# Designing a Minibinder Against an Erysipelothrix DNA Repair Protein

The target is methylated-DNA--[protein]-cysteine S-methyltransferase from Erysipelothrix, possibly one domain of it. Proteins of this family repair DNA by moving alkyl groups from damaged bases onto one of their own cysteines.

Target sequence: MKYTEFKHGDLILYLVKDGDALCYLGNDIDEMHTMFPNALVSSDAFQIECEQLTEYFDGKRKAFTLDLQPKGTAFQESVWNILNSIPFGTAVTYSDVAEKLGDKKKVRAVASAIGKNPIMIITPCHRVLGKDGKLHGFRGGLAMKSTLLNHESITH

The site combines helices and loops. Arg108 and Lys116 give it positive charge, Tyr94 and Phe75 offer aromatic surface, and a loop running from about Gly130 to Arg139 forms one edge. The binder is a 64-residue minibinder whose helices 1 and 2 make most of the contacts.

Starting design: QEELEEEDVEEFAELALKFHKKYGLDPEQDEKIEVLWDEIPPKEFFKFLKNPKRSIKRVKELLQ

Predicted complex (target, then binder):
Amino acid sequence: MKYTEFKHGDLILYLVKDGDALCYLGNDIDEMHTMFPNALVSSDAFQIECEQLTEYFDGKRKAFTLDLQPKGTAFQESVWNILNSIPFGTAVTYSDVAEKLGDKKKVRAVASAIGKNPIMIITPCHRVLGKDGKLHGFRGGLAMKSTLLNHESITH
Amino acid sequence: QEELEEEDVEEFAELALKFHKKYGLDPEQDEKIEVLWDEIPPKEFFKFLKNPKRSIKRVKELLQ
Repeated sequence: MKYTEFKHGDLILYLVKDGDALCYLGNDIDEMHTMFPNALVSSDAFQIECEQLTEYFDGKRKAFTLDLQPKGTAFQESVWNILNSIPFGTAVTYSDVAEKLGDKKKVRAVASAIGKNPIMIITPCHRVLGKDGKLHGFRGGLAMKSTLLNHESITH
Repeated sequence: QEELEEEDVEEFAELALKFHKKYGLDPEQDEKIEVLWDEIPPKEFFKFLKNPKRSIKRVKELLQ
């Protein structure tokens, strides 16, 4: 496994890939090292990922074309796949995601899986909001969720 | 059967995230807890939101 640091202004992110597929993007270096203790630094391995992230934050990219391999349970991965279909600038509710899975009664399980999203930003868990518009449950912290929502002009 | 309100689900998401960050469940534990989250009664769920330490204790009891 390989990892790199991505910087954009004051923003610092960490990426991990296994082979050619991204398996982590987060803002907590201790979390990354705990999850991937054997990952070795290799900035050369992340040229495409870092380019697309720069374009996203510069307002030039609204969708990612990257290979993803998040590690989770079958249920978690199904939830994350649904998140990948939420367009830039669009918000949905936790109930909307549960309904797309075919079981509106699994809303808490869906909320838990969304919170465990290992690849923030690219798998857009920040686009899942509550009915009251208040921010809850974001792995990168609520300040980061607000930053991403403001970047995409999503009212919250 | 009482249905969970959307607002309660958002507060649950925050609790679940705090639990995962603090206790670092492994994949086998994640599979067990997945089926339990929606079995917690809504009234008990509200108590969980007010008492984070009790919420973590309750989840661990359900995993046993």

All the structures here, and every claim about better or worse binding, come from a prediction model; none has been tested in a laboratory. Each trial below alters the working design, meaning the best one so far.

## 1. Trial 1: A16Y and E34H

Problem: In the binder's helix 1, Ala16 rests against the target's Ser112. In helix 2, Glu34 hydrogen-bonds to Thr73 and touches Phe75. What happens when Ala16 becomes tyrosine and Glu34 becomes histidine?

Solution: The double change is predicted to bind worse, so the working design is kept. The model finds no dependable placement for the variant, so there are no new contacts to read. Tyrosine is far bulkier than alanine, and crowding near Ser112 is one possible reason.

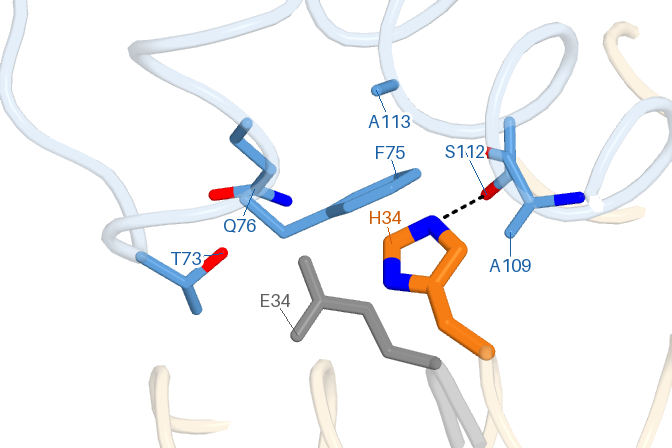
Close-up of E34H, with the old side chain gray, the new one orange, and the target's Thr73, Phe75, Gln76, Ala109, Ser112 and Ala113 blue. The close-ups each come from a single predicted structure, whose polar contacts are dashed; the discussion ignores those that don't recur across predictions.

## 2. Trial 2: E10R and F12R

Problem: Glu10, in helix 1, touches the target's Tyr94 and hydrogen-bonds to His136 and to the backbone of Gly130 and Lys131, though it also sits near the acidic Asp132. Phe12 lies against Arg108. Should both become arginine?

Solution: Predicted binding is weaker, and neither change is carried forward. Again the variant has no trustworthy pose. F12R places a positive charge where the target already has Arg108, so repulsion may contribute, but the two changes cannot be separated.

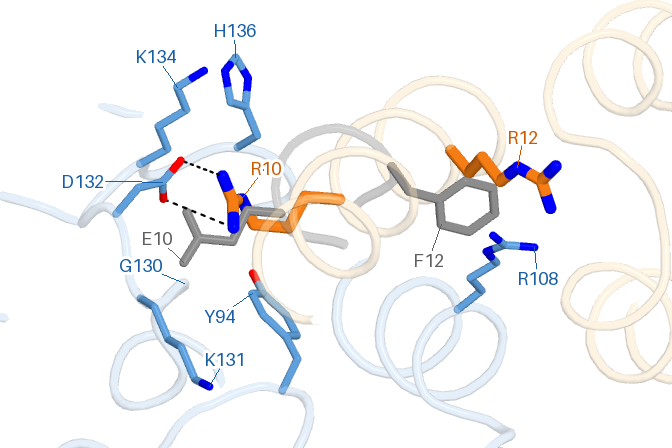
Close-up of E10R and F12R near the target's Tyr94, Arg108, Gly130, Lys131, Asp132, Lys134 and His136.

## 3. Trial 3: E31P and D38N

Problem: Both positions are in helix 2. The binder's Glu31 touches Thr73 of the target, while Asp38 lies along Lys106 and Arg108 and hydrogen-bonds to the backbone of Val107, Arg108 and Ala109. Can proline and asparagine stand in for these acids?

Solution: The pair comes out behind in the prediction, and the working design stays. With no confident placement, the contacts explain little. Proline tends to disrupt helices, which may be part of the trouble; D38N also removes a negative charge from a basic patch.

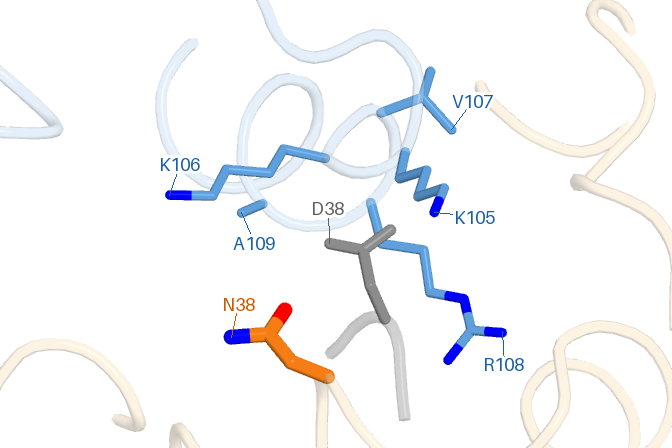
Close-up of D38N beside the target's Lys105, Lys106, Val107, Arg108 and Ala109.

## 4. Trial 4: E14K, E34D and F45H

Problem: Glu14 hydrogen-bonds to the target's His136, Glu34 to Thr73, and Phe45, in helix 3, covers part of Arg108. How does the design respond to lysine, aspartate and histidine at these places?

Solution: Together the three are computed to be unfavorable, and none is kept. The variant's pose is too uncertain to show which one matters. E34D keeps the charge but shortens the side chain, so reach toward Thr73 may be lost; that is only a guess.

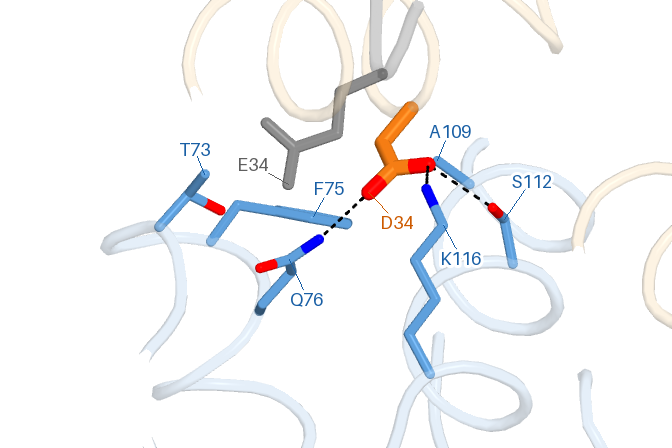
Close-up of E34D near the target's Thr73, Phe75, Gln76, Ala109, Ser112 and Lys116.

## 5. Trial 5: E10L and E31W

Problem: Glu10 makes polar contacts with the loop around the target's Gly130 and His136, and the binder's Glu31 touches Thr73. Would greasier side chains, leucine and tryptophan, serve better?

Solution: Computed binding goes down, and the working design is unchanged. No reliable pose emerges. Leucine can touch Tyr94 but cannot form side-chain hydrogen bonds, a likely handicap at position 10, while the share owed to E31W stays unknown.

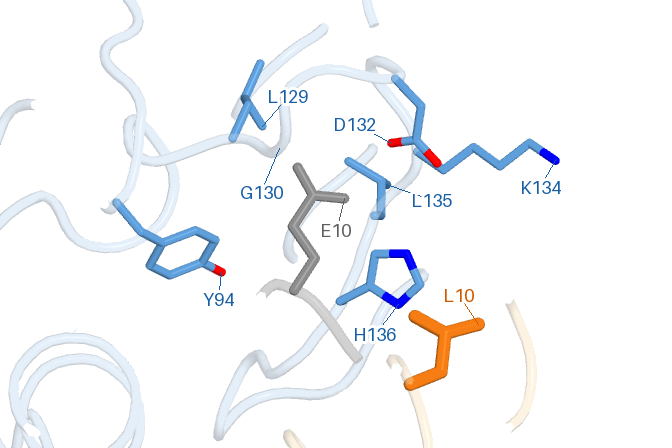
Close-up of E10L, with the variant laid onto the earlier design's pose, near the target's Tyr94, Leu129, Gly130, Asp132, Lys134, Leu135 and His136.

## 6. Trial 6: F12Q, A13T and E14T

Problem: Three neighbors in helix 1 change at once. Phe12 lies on the target's Arg108, Ala13 on Tyr94, and Glu14 hydrogen-bonds to His136. What do glutamine and two threonines do here?

Solution: This variant is predicted to bind worse and is set aside. Its placement is unclear, so blame cannot be assigned. One plausible factor is that F12Q gives up an aromatic surface beside Arg108.

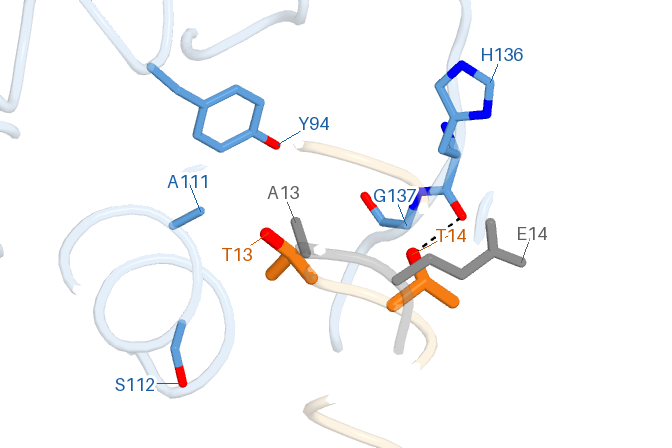
Close-up of A13T and E14T near the target's Tyr94, Ala111, Ser112, His136 and Gly137.

## 7. Trial 7: P41M and F45E

Problem: Pro41, in a loop of the binder, only grazes the target's Arg108, and Phe45 rests on that same arginine. Does it help to offer a flexible methionine and an acid instead?

Solution: It comes out behind in the prediction, and the working design stands. On charge alone, glutamate near arginine looks attractive, so the result is not what simple electrostatics suggests. Without a dependable pose, the contacts do not explain it.

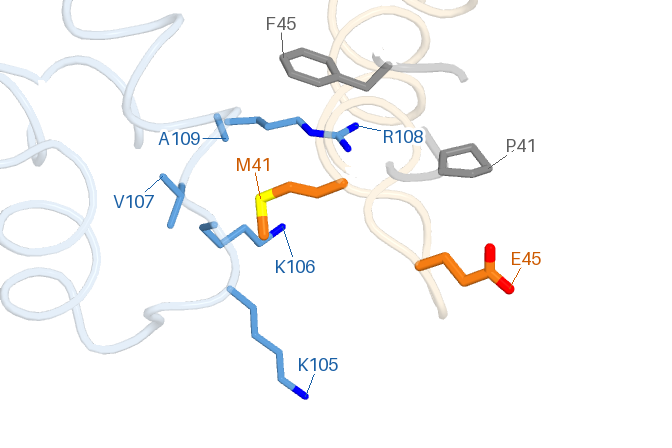
Close-up of P41M and F45E, with the variant laid onto the earlier design's pose, near the target's Lys105, Lys106, Val107, Arg108 and Ala109.

## 8. Trial 8: E11P and I40V

Problem: Glu11, in helix 1, has slight contact with the target's His136. Ile40, in a loop, uses its backbone to hydrogen-bond to Arg108. What follows from proline at the first and valine at the second?

Solution: Predicted binding is weaker, and both changes are dropped. The pose is again unresolved. Valine closely resembles isoleucine, whereas proline inside a helix is disruptive, so E11P is the likelier culprit, though no trial here separates them.

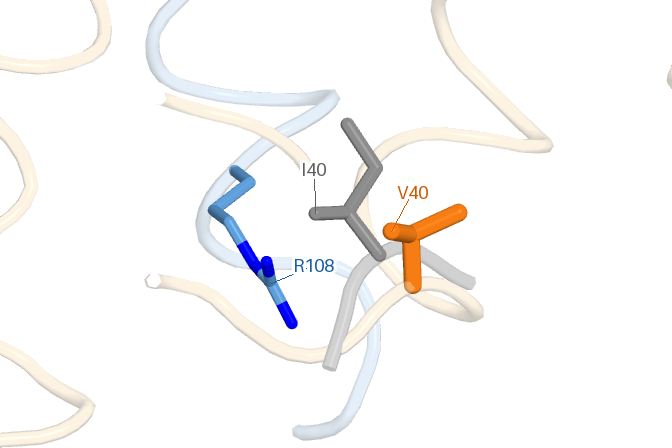
Close-up of I40V beside the target's Arg108.

## 9. Trial 9: D30W and F45E

Problem: Asp30, in helix 2, forms a salt bridge with the target's Lys116. Phe45 covers Arg108. Can tryptophan replace the first and glutamate the second?

Solution: The combination is computed to be unfavorable, leaving the working design in place. No steady arrangement is predicted. Tryptophan has no charge to pair with Lys116, which may cost something, but F45E travels with it and clouds the reading.

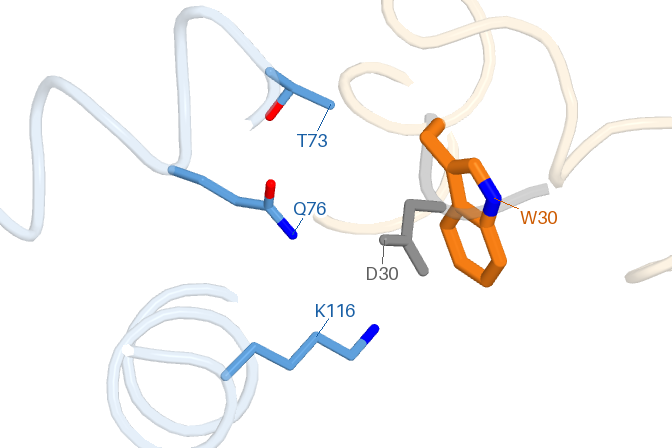
Close-up of D30W near the target's Thr73, Gln76 and Lys116.

## 10. Trial 10: E6I and E34Y

Problem: Glu6, near the start of helix 1, hydrogen-bonds to the target's Ser95 and touches Lys131. Glu34 hydrogen-bonds to Thr73 and lies on Phe75. Would isoleucine and tyrosine do the job?

Solution: Computed binding falls, and neither is retained. The model does not settle on a pose. Isoleucine cannot hydrogen-bond through its side chain, so losing the link to Ser95 is a reasonable suspicion, with E34Y's part undecided.

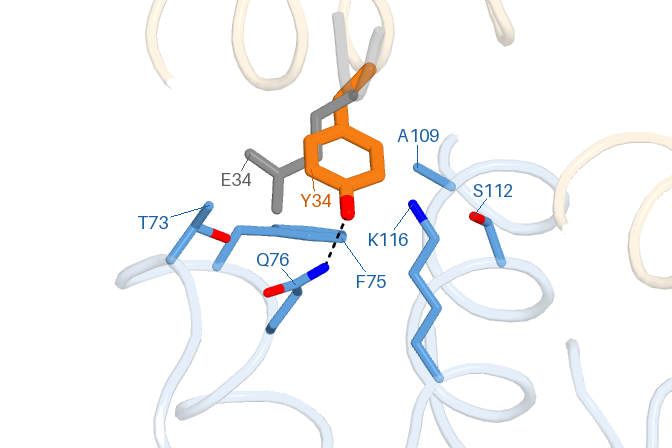
Close-up of E34Y near the target's Thr73, Phe75, Gln76, Ala109, Ser112 and Lys116.

## 11. Trial 11: V9L and F45M

Problem: Val9, in helix 1, touches the target's Tyr94 and Val107, and Phe45 touches Arg108. What do leucine and methionine, both still nonpolar, bring?

Solution: The pair is predicted to bind better, and it becomes the working design. Leu9 keeps both old contacts and adds Arg108 and Ala111; Met45 still lies on Arg108. Glu10 loses some contacts around Gly130 and Lys131, but also its closeness to Asp132. Leucine's larger nonpolar surface may help, though the gain belongs to the pair.

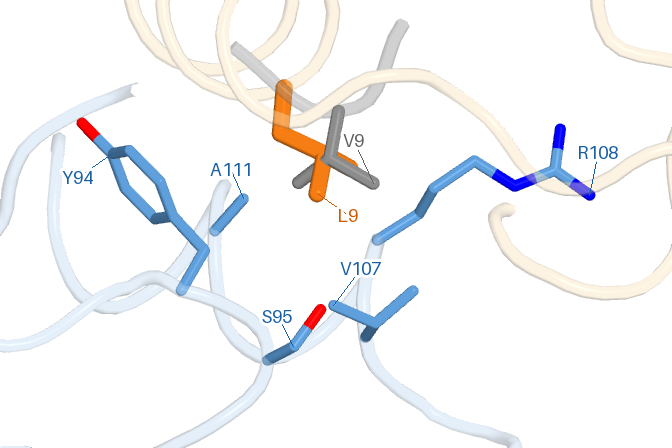
Close-up of V9L near the target's Tyr94, Ser95, Val107, Arg108 and Ala111.

## 12. Trial 12: E6R and E39D

Problem: In the new working design, Glu6 touches the target's Thr93, Tyr94, Gly130 and Lys131, and hydrogen-bonds to Ser95 and to the backbone of Tyr94 and Ser95. Glu39 has no steady contact. Are arginine and aspartate tolerated?

Solution: Predicted binding drops, and the working design remains the one from trial 11. The pose is not dependable. Arginine reverses the charge next to Lys131, a probable penalty, and E39D looks the milder change, though it is not tested alone.

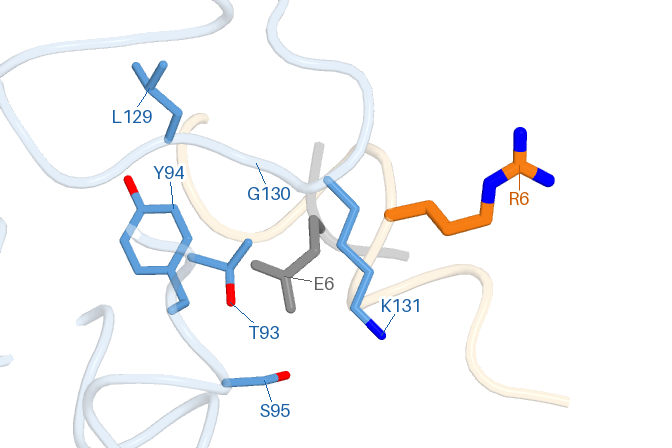
Close-up of E6R near the target's Thr93, Tyr94, Ser95, Leu129, Gly130 and Lys131.

## 13. Trial 13: E7A and L17W

Problem: Glu7 touches the target's His136 but faces a like charge on Asp132. Leu17, further along helix 1, touches Lys116 and Arg139. What if Glu7 shrinks to alanine and Leu17 grows to tryptophan?

Solution: The variant comes out ahead in the prediction, and both changes are carried forward. Ala7 still touches His136. Trp17 keeps Lys116 and Arg139, and adds Met35 and a hydrogen bond to the target's Glu31. Relief of repulsion and a broad aromatic surface both fit the result; their shares are unknown.

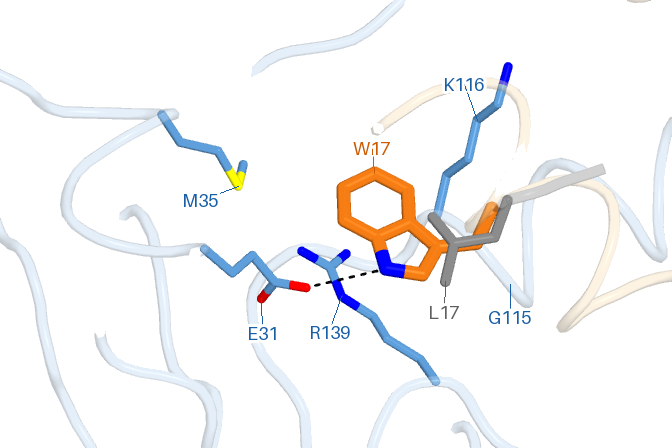
Close-up of L17W near the target's Glu31, Met35, Gly115, Lys116 and Arg139.

## 14. Trial 14: E6Q and L9E

Problem: Glu6 hydrogen-bonds around the target's Tyr94 and Ser95, and Leu9 sits among Tyr94, Val107, Arg108 and Ala111. Can glutamine and glutamate hold these places?

Solution: This pair is predicted to bind far worse, so the working design stays. Here the pose can be read. Gln6 touches only Lys131, and Glu9 loses Arg108 and Ala111. Leu4 also loses Arg108. A charged side chain probably suits the largely nonpolar surroundings of position 9 poorly, but E6Q may share the cost.

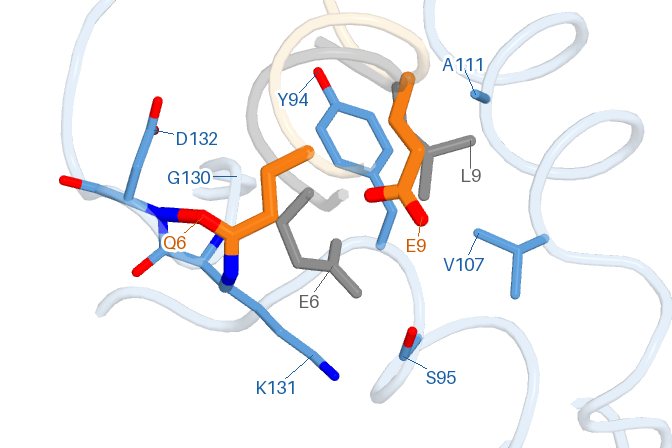
Close-up of E6Q and L9E near the target's Tyr94, Ser95, Val107, Ala111, Gly130, Lys131 and Asp132.

## 15. Trial 15: A16S, I33F and W37V

Problem: Ala16 touches the target's Ser112, Ile33 has no steady contact, and Trp37 lies on Arg108 while its backbone hydrogen-bonds there. What do serine, phenylalanine and valine change?

Solution: Predicted binding is much stronger, and all three enter the working design. Ser16 adds a hydrogen bond to Ser112, Phe33 grazes Ser112 and Lys116, and Val37 keeps the backbone bond while touching Ala109. Elsewhere, the binder's Glu3 gains a salt bridge with Arg108. That added charge pairing may matter, but no single change can claim the gain.

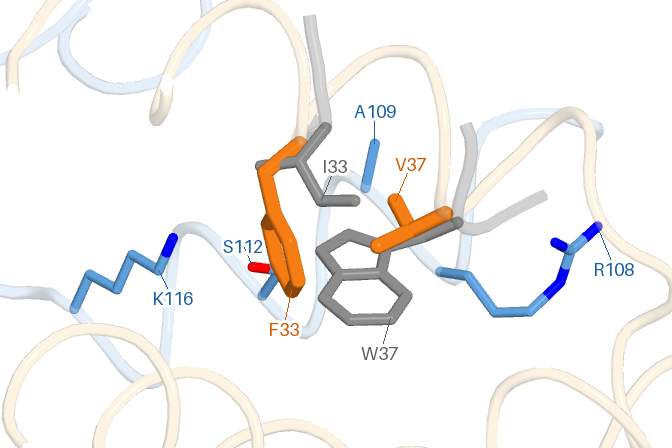
Close-up of W37V and I33F near the target's Arg108, Ala109, Ser112 and Lys116.

## 16. Trial 16: W17Q and D30M

Problem: Trp17 spans the target's Glu31, Met35, Lys116 and Arg139. Asp30 hydrogen-bonds to Gln76 and pairs with Lys116. Do glutamine and methionine hold on as well?

Solution: They are computed to be strongly unfavorable, and the working design is untouched. Gln17 reaches only Gly115 and Arg139; Met30 touches Thr73 and Lys116 without a salt bridge. Glu3 also loses Arg108. Less aromatic surface and less charge pairing are both plausible causes.

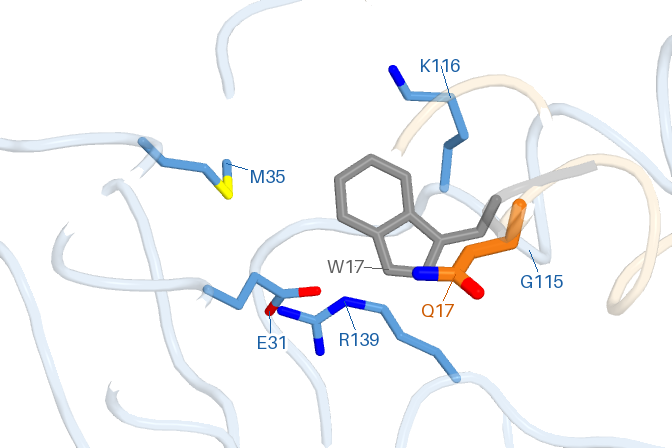
Close-up of W17Q near the target's Glu31, Met35, Gly115, Lys116 and Arg139.

## 17. Trial 17: E10T and E34P

Problem: Glu10 now forms a salt bridge with the target's Lys145 and hydrogen-bonds to the backbone of Gly130, His136 and Gly137. Glu34 still holds Thr73. Can threonine and proline take over?

Solution: Computed binding goes down by a large margin, and both are rejected. No reliable pose is available. Threonine carries no charge for Lys145, and proline may disturb helix 2, so either change could be at fault.

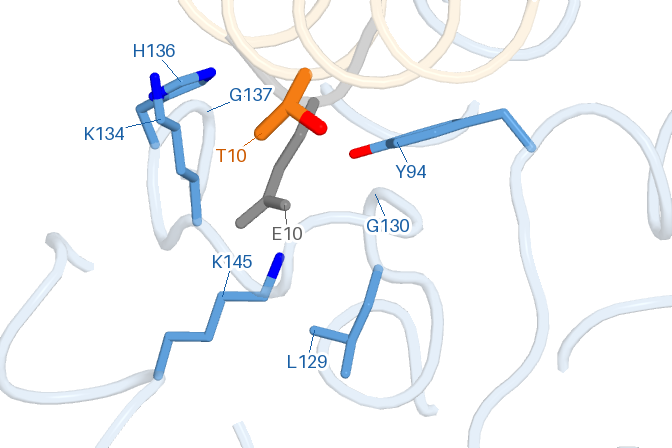
Close-up of E10T near the target's Tyr94, Leu129, Gly130, Lys134, His136, Gly137 and Lys145.

## 18. Trial 18: E6S and W17Q

Problem: Glu6 again holds the target's Tyr94 and Ser95, and Trp17 again covers Glu31, Met35, Lys116 and Arg139. What happens with serine at the first and glutamine at the second?

Solution: The variant falls far behind in the prediction, and the working design persists. Ser6 has no steady contact. Gln17 keeps its hydrogen bond to the target's Glu31 but loses Met35 and Lys116, and Glu3 lets go of Arg108. Serine is small and uncharged, which may explain the empty space at position 6.

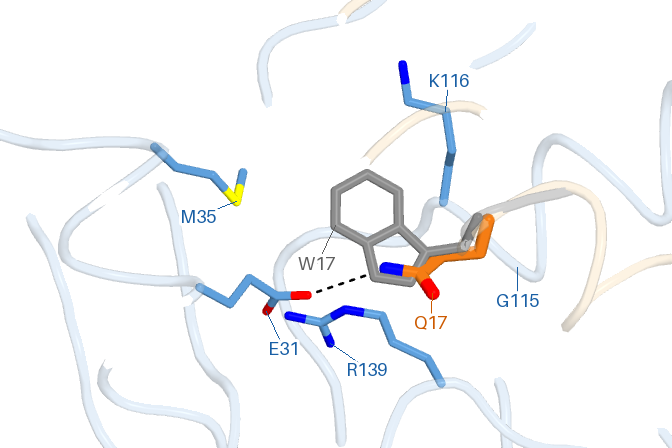
Close-up of W17Q, in the variant that also carries E6S, near the target's Glu31, Met35, Gly115, Lys116 and Arg139.

## 19. Trial 19: E14S and V37L

Problem: Glu14 touches the target's Gly137 and Phe138 and hydrogen-bonds to the backbone of Phe138. Val37 touches Ala109, with its backbone bonded to Arg108. Are serine and leucine improvements?

Solution: The pair is predicted to bind far worse and is not adopted. Ser14 touches Gly137 alone. Leu37 keeps its backbone bond and even adds contact with Arg108, yet Glu3 loses its salt bridge there. The shorter, uncharged serine is a likely weakness, though V37L is not cleared.

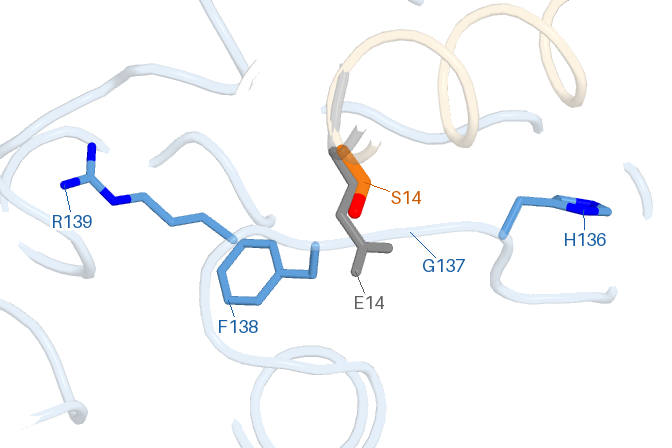
Close-up of E14S near the target's His136, Gly137, Phe138 and Arg139.

## The design that stands at the end

The overall best is the design from trial 15. It carries E7A, V9L, A16S, L17W, I33F, W37V and F45M, and is predicted to bind far better than the start.

Final design: QEELEEADLEEFAELSWKFHKKYGLDPEQDEKFEVLVDEIPPKEMFKFLKNPKRSIKRVKELLQ

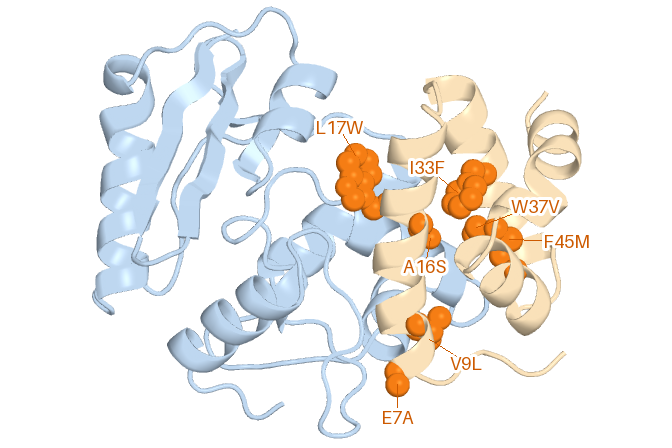
The whole final complex, with the target pale blue, the binder pale orange, and the side chains that differ from the start shown as orange spheres.

## What this target wants from a binder

The predictions favor acids at several points on the binder. Glu6 serves Tyr94 and Ser95, Glu10 the loop from Gly130 to Gly137 and Lys145, Glu14 Phe138, Asp30 Lys116, and Glu34 Thr73. Every replacement tried at these positions sits in a losing variant, including the modest E34D and E6Q. Since each came with partners, the pattern is suggestive rather than proven. Asp38, beside Lys106, has the same standing from a single trial.

Between the acids, the predictions favor nonpolar surface: leucine at position 9, against Tyr94, Val107, Arg108 and Ala111, and tryptophan at 17, across Met35 and Lys116. Glutamate at 9 and glutamine at 17 appear only in losing variants. Phe12 is best left aromatic on present evidence. Position 16 seems to want something small, with serine in a winning set and tyrosine in a losing one. Position 37 does well with valine, but leucine's failure is tied to E14S.

Arg108 is a hub. Glu3 pairs with it in the final design, and that link disappears in three of the losing variants. Yet acid near Arg108 is no universal remedy, as F45E shows in two losing pairs; methionine at 45 belongs to a winning one.

What to avoid, on these predictions, is proline within helices 1 and 2, arginine at positions 6, 10 and 12, and acid facing Asp132, where E7A accompanies a gain. Changes tested together deserve separate trials before any one of them is trusted.